Researcher: How does a nanobody cover exposed hydrophobic side chains on a protein's strands while accommodating the charged residues around them? That is the problem at this site on Enhancer of rudimentary homolog.

Target: MSHTILLVQPTKRPEGRTYTDYESVNGCMEGVCKLYEEHWKRMNPNSPSITYNISQLCDFIDDVADLSCFVYQADTQTYQPYNKDWIKEKIDMLLC

Starting nanobody: QVQLQESGGGLVQAGGSLRLSCAASGQISSSYDMGWFRQAPGKEREFVALIDSSGRSPYYADSVQGRFTISRDNAETTVYLQMNSLKPEDTAVYYCAAIDRRSSSSGPLPAYWGQGTQVTVSS

Structure prediction before any mutation:
Amino acid sequence: MSHTILLVQPTKRPEGRTYTDYESVNGCMEGVCKLYEEHWKRMNPNSPSITYNISQLCDFIDDVADLSCFVYQADTQTYQPYNKDWIKEKIDMLLC
Amino acid sequence: QVQLQESGGGLVQAGGSLRLSCAASGQISSSYDMGWFRQAPGKEREFVALIDSSGRSPYYADSVQGRFTISRDNAETTVYLQMNSLKPEDTAVYYCAAIDRRSSSSGPLPAYWGQGTQVTVSS
């Protein structure tokens, strides 16, 4: 389990920037999916269930103004940063 | 070869202020994001603040929002952390970081870390 930090700026407005901690990379990736699911619910308030595909999620990630994560590296006691492209790949692997 | 050197740590009473500085040496681009992490005794290292090259887009951890201010001087490739209203819970070693978030790689991004500076807040 690697402590993972997520930085998100959902829109171009800097007031919406957030920081979130996760116990693992997979937990962080699920957190990104939840961001999209909350967005989806706002856009589809009358739908009884959530349905989406990986392409819709990747489009959402591409549209987020800033998204990156930091994964703890025990051997160096530092955090390794990763960008949107890496996050999309990890989520794709998790959902496949 | 890039090296980050922190300074400005020390002992301060609760409610006081400190200003940390971190200067980069070597071939670090001013386009890197720069920031601060900290580690208290017996705790895991945690994020404090990060700022982009424009100096206008900071991130702050919830625990420091409104009390700490990050800023940078791109001419000197130096980042600062102004820490106000300090609490005993802010006691930690503070580490500077420089991160290339502009890389188009899908792998790990370049990152550099300092050796840390001790901040101790007494009650």

Modeller: Every structure and binding effect here is a computational prediction, not a measurement. Numbering is sequential along each chain, with no antibody scheme. All substitutions are in the binder, and each mutant is built on and compared with the best so far, the working design.

Researcher: Does proline 58 to threonine, with arginine 101 to lysine, improve binding?

Modeller: No, predicted binding is about the same, so neither is kept. In CDR2, Thr58 retains the backbone hydrogen bond to target Arg17 and adds another hydrogen bond to it. In CDR3, Lys101 preserves the salt bridge to target Asp66 but loses a hydrogen bond to target Ser68.

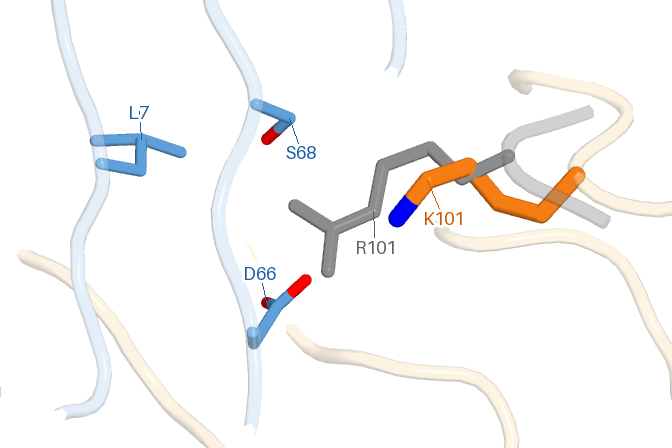
Arginine 101 (gray) to lysine (orange) is shown with target Leu7, Asp66 and Ser68 (blue). Dashes in these pictures mark polar contacts in a single prediction; the text counts only contacts that most of the models share.

Researcher: Should serine 106 to arginine go into affinity maturation?

Modeller: No, it is predicted to undermine binding. This CDR3 serine rests against target Asp85 and hydrogen-bonds to target Glu89. Arginine makes no lasting contact, despite those acidic neighbours.

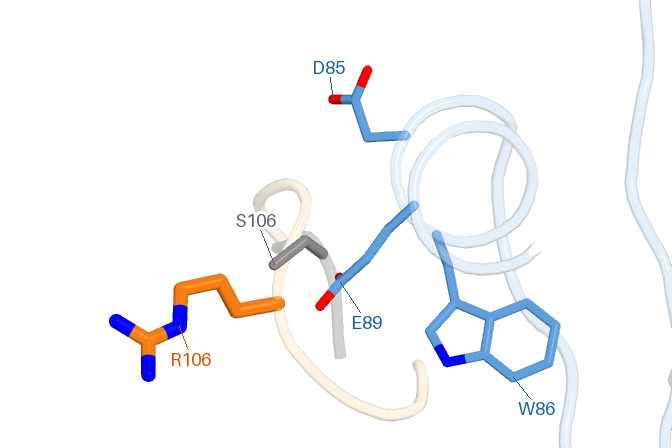
Serine 106 to arginine appears with target Asp85, Trp86 and Glu89.

Researcher: Is serine 57 to tyrosine worth pursuing?

Modeller: Not for binding, which is essentially unchanged in the prediction. The CDR2 serine grazes target Arg17, whereas tyrosine lies against target Pro14 and Arg17 and gains a backbone hydrogen bond to the latter. Extra contact need not help.

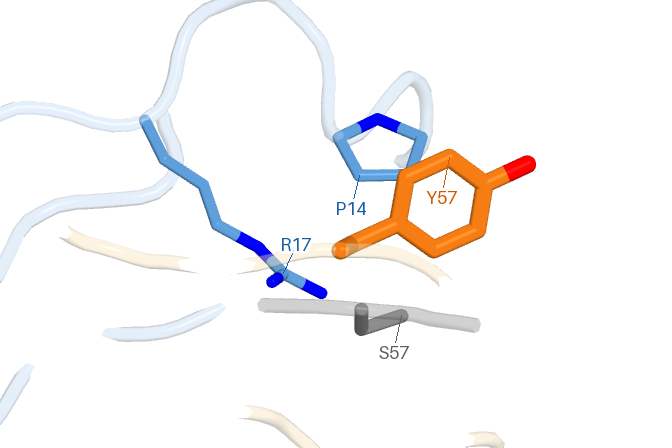
Serine 57 to tyrosine appears with target Pro14 and Arg17.

Researcher: Is glycine 107 to phenylalanine an improvement?

Modeller: No, a large predicted regression. This CDR3 glycine lightly touches target Tyr82 and Trp86, and with phenylalanine the binder cannot be placed reliably. There may be no room for a ring.

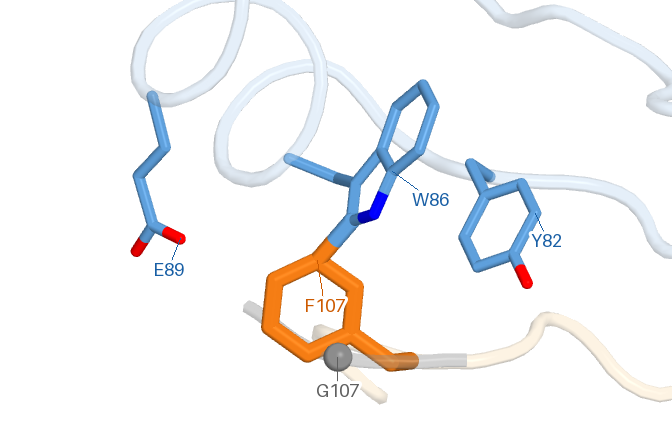
Glycine 107 to phenylalanine appears with target Tyr82, Trp86 and Glu89.

Researcher: Should serine 57 to tyrosine go forward alongside leucine 109 to valine?

Modeller: No, modelled binding weakens. In CDR3, Val109 keeps leucine's backbone bonds to target Gln80 and Pro81 but no longer reaches target Asn83, while Tyr57 meets only target Pro14. Hydrogen bonds from binder Pro58, Tyr59 and Ser103 also disappear. Since Tyr57 alone is neutral, the shorter valine is the likelier cause.

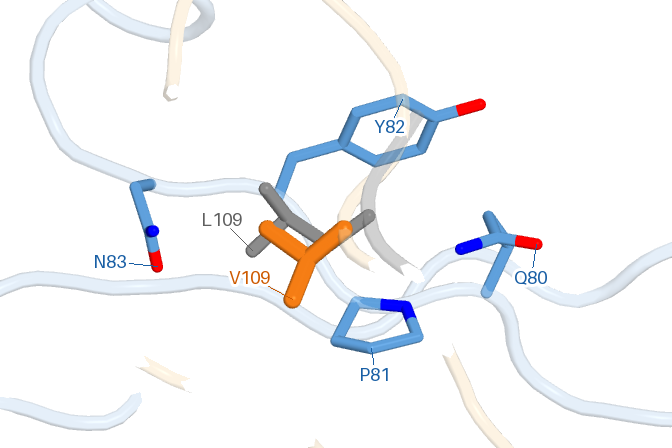
Leucine 109 to valine appears with target Gln80 through Asn83.

Researcher: Is arginine 101 to lysine worth pursuing alone?

Modeller: Yes, it is predicted to bind better and joins the working design. Again the salt bridge to target Asp66 stays and the bond to target Ser68 goes. That suggests the charge matters more than the hydrogen bond, though it doesn't explain the gain. Thr58 apparently offsets the benefit in the earlier pair.

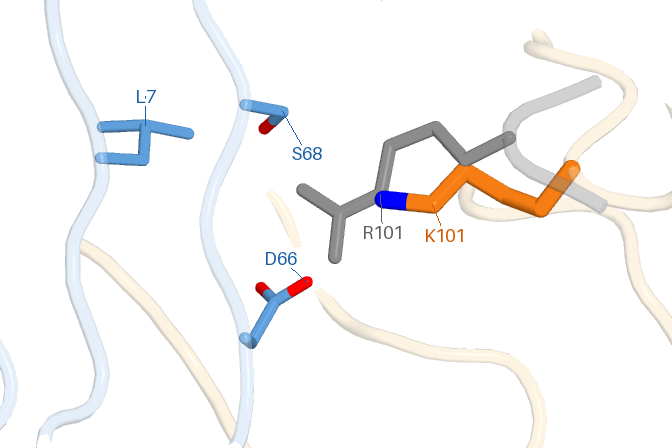
Arginine 101 to lysine appears with target Leu7, Asp66 and Ser68.

Researcher: Does proline 108 to glutamate, with proline 110 to asparagine, improve binding?

Modeller: Yes, a predicted improvement, and both CDR3 substitutions are kept. Glu108 retains proline's contact with target Tyr82 but not Gln80, and position 110 has no stable partner before or after. Binder Gly107 gains a backbone-to-backbone hydrogen bond with target Asn83. Removing rigid prolines may let the loop settle, but neither substitution can be credited separately.

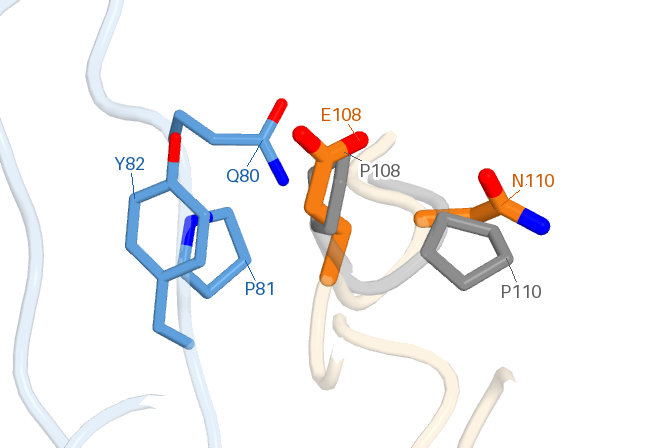
Proline 108 to glutamate and proline 110 to asparagine appear with target Gln80, Pro81 and Tyr82.

Researcher: Should leucine 50 to tyrosine, with leucine 109 to valine, enter maturation?

Modeller: No, computed binding falls sharply, and no dependable arrangement emerges. Leu50 in CDR2 normally sits against target Leu7 and Phe70, and Leu109 against target Pro81 through Asn83. Tyrosine may crowd one patch while valine underfills the other.

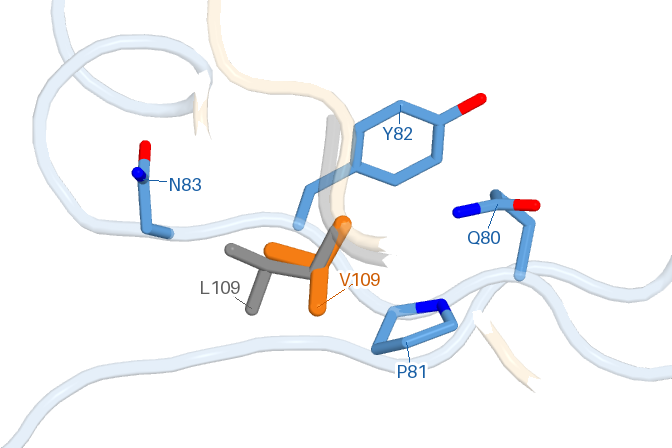
Leucine 109 to valine appears with target Gln80 through Asn83.

Researcher: Is serine 103 to isoleucine, with glycine 107 to leucine, worth pursuing?

Modeller: No, it is predicted to bind far worse. In CDR3, Ile103 loses serine's faint touch on target Asn83. Leu107 keeps its backbone bond and adds contact with target Asp85 and Trp86, but the binder shifts, parting framework Phe37 and Phe47 from target Phe70 and Leu7. The local gain seems to cost hydrophobic packing elsewhere.

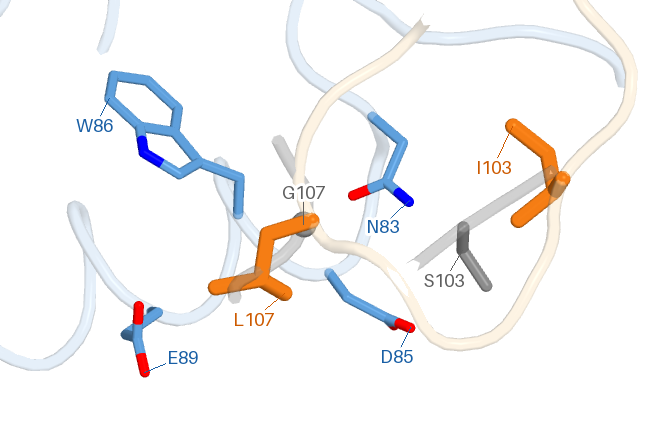
Glycine 107 to leucine and serine 103 to isoleucine appear with target Asn83, Asp85 and Trp86.

Researcher: Does glycine 107 to arginine, with leucine 109 to isoleucine, improve binding?

Modeller: No, a large computed regression. Ile109 preserves leucine's contacts, and Arg107 adds packing against target Asp85 and Trp86 and a salt bridge to target Glu89. Distant contacts rearrange, however: binder Asp33 pairs with target Arg17, Pro58 loses its bond to that arginine, and Phe47 leaves target Leu7. The new salt bridges apparently cannot compensate.

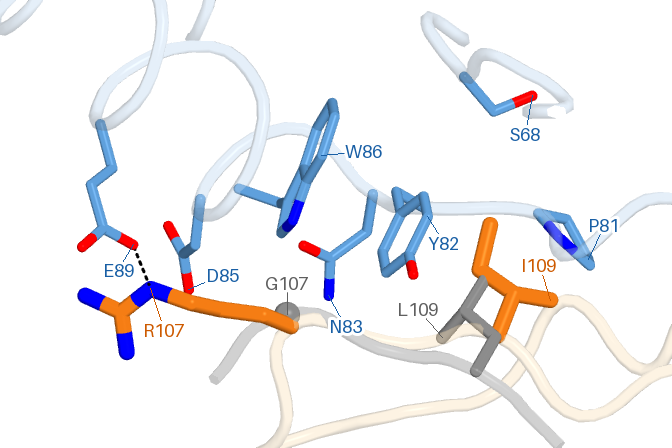
Leucine 109 to isoleucine and glycine 107 to arginine appear with target Pro81, Asn83, Trp86 and Glu89.

Researcher: Should serine 57 to leucine, with tyrosine 59 to arginine, go forward?

Modeller: No, expected binding is much weaker, with no trustworthy placement. In the working design's CDR2, Ser57 contacts target Arg17, while Tyr59 lies against target Leu7, Val8 and Arg17 and hydrogen-bonds to target Asp66. Replacing that ring with a positive charge near Arg17 is plausibly costly, though Leu57 may contribute.

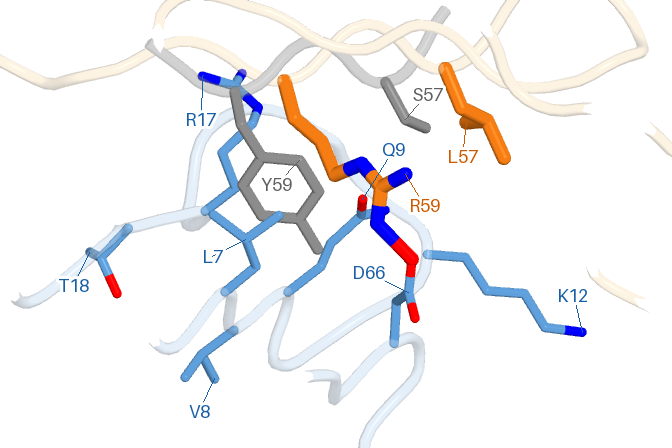
Tyrosine 59 to arginine and serine 57 to leucine appear with target Leu7, Val8, Arg17 and Asp66.

Researcher: Is glycine 107 to alanine worth pursuing?

Modeller: No, it is modelled to bind far worse. Alanine keeps the backbone bond to target Asn83 and meets target Trp86, but binder Pro58 and Tyr59 lose packing against target Arg17 and Val8, respectively. Since even a methyl group is costly, the loop may need glycine's small size or unusual backbone angles.

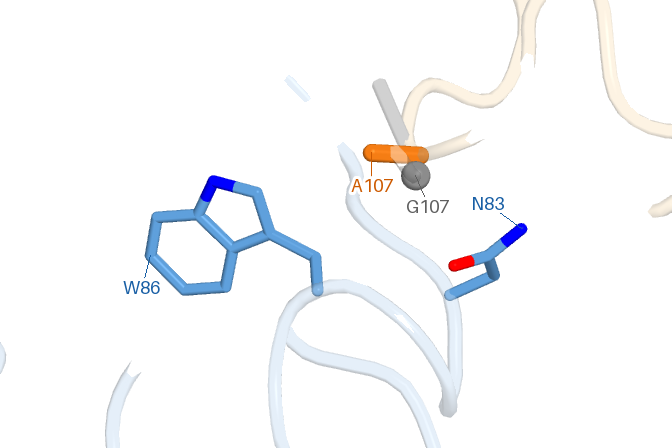
Glycine 107 to alanine appears with target Asn83 and Trp86.

Researcher: Is tyrosine 59 to leucine, with isoleucine 99 to threonine, an improvement?

Modeller: No, a predicted regression. Leu59 contacts target Arg17, Thr18 and Tyr19, abandoning Leu7 and Val8, and has no hydroxyl for target Asp66. In CDR3, the smaller, polar Thr99 keeps target Pro81 but loses Phe70. Binder Lys101 also comes near the like-charged target Arg17. Either substitution could be responsible.

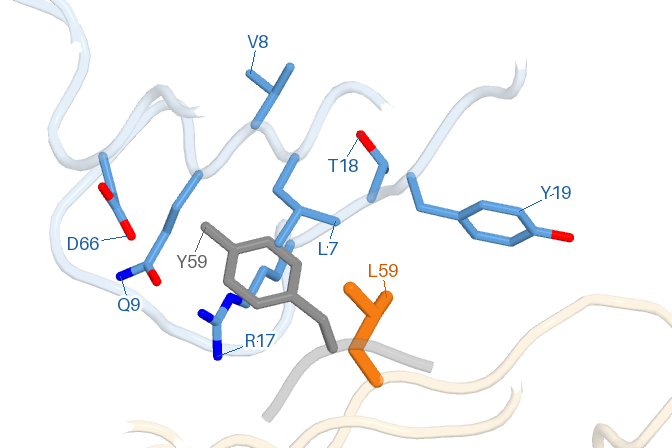
Tyrosine 59 to leucine appears with target Leu7, Arg17, Tyr19 and Asp66.

Researcher: Should leucine 109 to alanine enter maturation?

Modeller: No, predicted binding drops steeply, and the binder's position becomes uncertain. Leucine's side chain covers target Pro81, Tyr82 and Asn83, probably steadying its own backbone hydrogen bonds in a way that a methyl cannot.

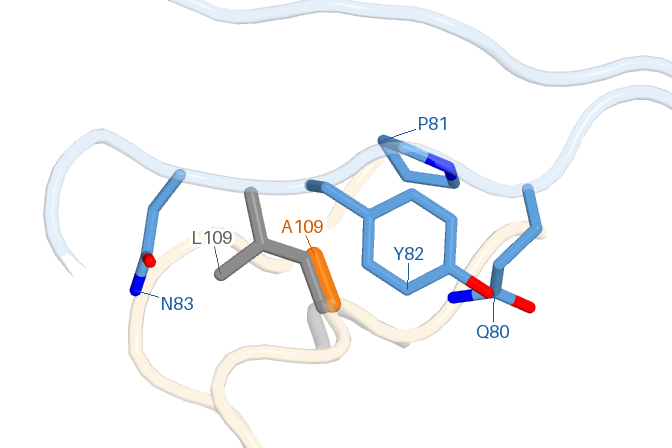
Leucine 109 to alanine appears with target Gln80 through Asn83.

Researcher: Is tyrosine 32 to phenylalanine, with serine 103 to alanine, worth pursuing?

Modeller: Yes, it is predicted to bind better, and both join the working design. Each removes a hydroxyl. Position 32 in CDR1 still has no persistent target contact, and 103 still only brushes target Asn83, so the contacts don't explain the gain.

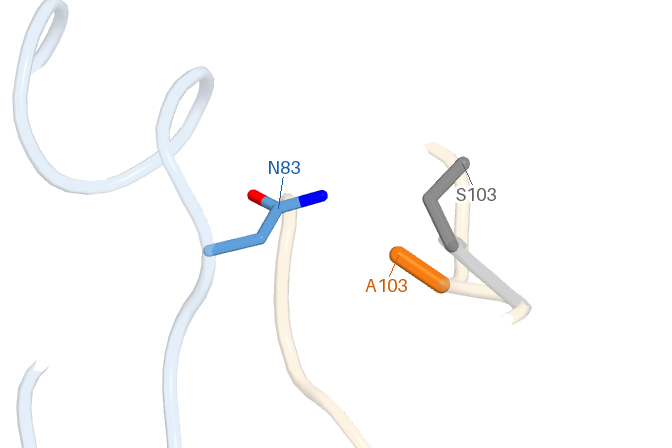
Serine 103 to alanine appears with target Asn83.

Researcher: Does serine 106 to glycine, with alanine 111 to serine, improve binding?

Modeller: No, a large modelled regression. Both CDR3 positions keep their contacts, 106 skimming target Trp86 and 111 resting on target Pro81. Elsewhere, binder Asp33 approaches the like-charged target Asp66, and Pro58 loses packing against target Arg17. A looser loop or a misplaced hydroxyl could be at fault.

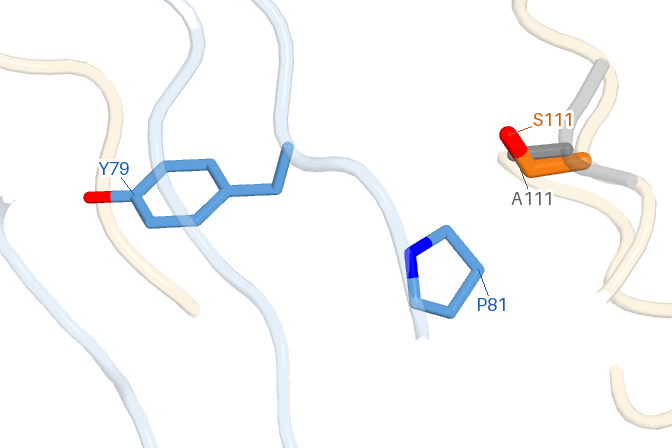
Alanine 111 to serine appears with target Tyr79 and Pro81.

Researcher: Should arginine 102 to tyrosine go forward?

Modeller: No, it is expected to undermine binding severely. Neither side chain at this CDR3 position holds a target contact, so the interface offers no explanation.

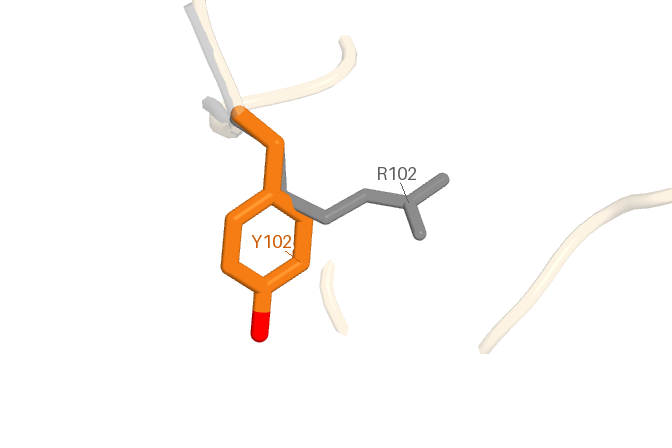
Arginine 102 to tyrosine appears with no target residue close enough to draw.

Researcher: Is alanine 111 to serine worth pursuing alone?

Modeller: No, predicted binding is far worse even without Gly106. Serine still meets target Pro81, and binder Pro58 again loses packing against target Arg17. A hydroxyl beside the nonpolar proline ring may give up water without finding a new partner.

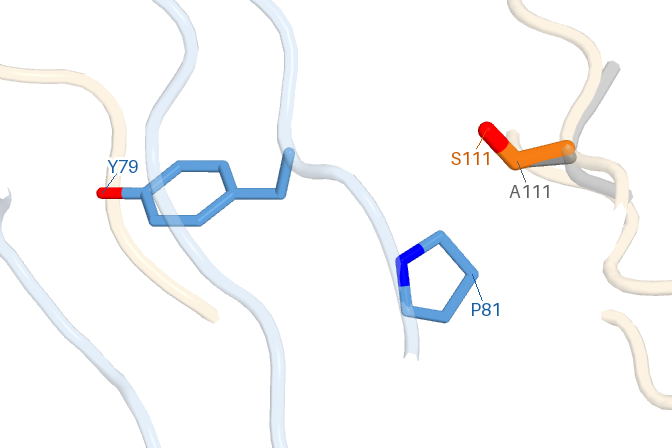
Alanine 111 to serine appears with target Tyr79 and Pro81.

Researcher: Does serine 57 to arginine, with tyrosine 59 to glycine, improve binding?

Modeller: No, a large predicted regression. Position 57 trades target Arg17 for Pro14 and a hydrogen bond to the target's Lys12 backbone. Gly59 loses the ring's contacts and merely grazes target Tyr19. Binder Phe37 and Phe47 also leave target Phe70 and Leu7, suggesting that the pair unsettles the hydrophobic patch.

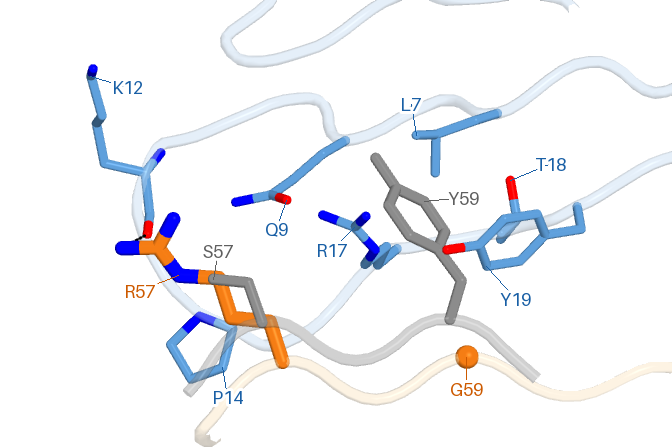
Serine 57 to arginine and tyrosine 59 to glycine appear with target Lys12, Pro14, Arg17 and Tyr19.

Researcher: Which design is best overall?

Modeller: The one combining arginine 101 to lysine, proline 108 to glutamate, proline 110 to asparagine, tyrosine 32 to phenylalanine and serine 103 to alanine. It is predicted to bind far better than the start, with a confidently modelled interface.

Final nanobody: QVQLQESGGGLVQAGGSLRLSCAASGQISSSFDMGWFRQAPGKEREFVALIDSSGRSPYYADSVQGRFTISRDNAETTVYLQMNSLKPEDTAVYYCAAIDKRASSSGELNAYWGQGTQVTVSS

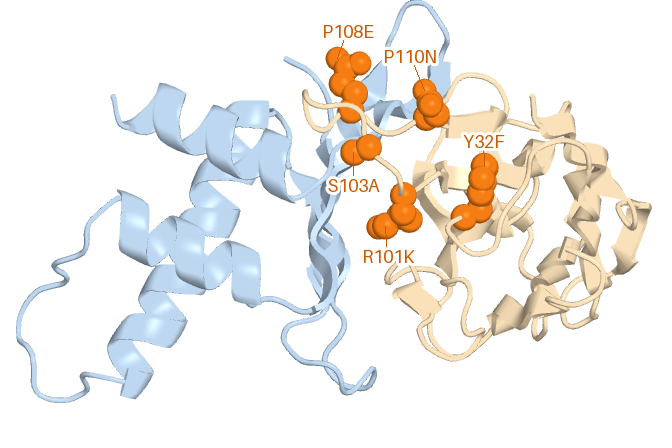
The final complex shows the target in pale blue, the binder in pale orange and the substituted side chains as orange spheres.

Researcher: What does this target want from a binder?

Modeller: The predictions favor hydrophobic cover for its strands. Binder Phe37, Leu50 and Ile99 meet target Phe70, Phe47 covers target Ile5, Leu7 and Tyr19, and Trp113 meets target Thr78 and Tyr79, although the framework positions are untested. Target Asp66 is best served by tyrosine at binder position 59, which both packs and hydrogen-bonds, and lysine at 101.

In CDR3, they favor backbone bonds to target Gln80, Pro81 and Asn83, supported by glycine at 107, leucine at 109 and nonpolar alanine at 111. Glu108 with Asn110, and Phe32 with Ala103, are supported only as pairs. The predictions argue against adding a side chain at 107, shortening 109, putting a hydroxyl at 111, removing the ring at 59, or placing arginine at 106 or tyrosine at 102. They also disfavor new peripheral contacts that cost packing on target Leu7 and Phe70.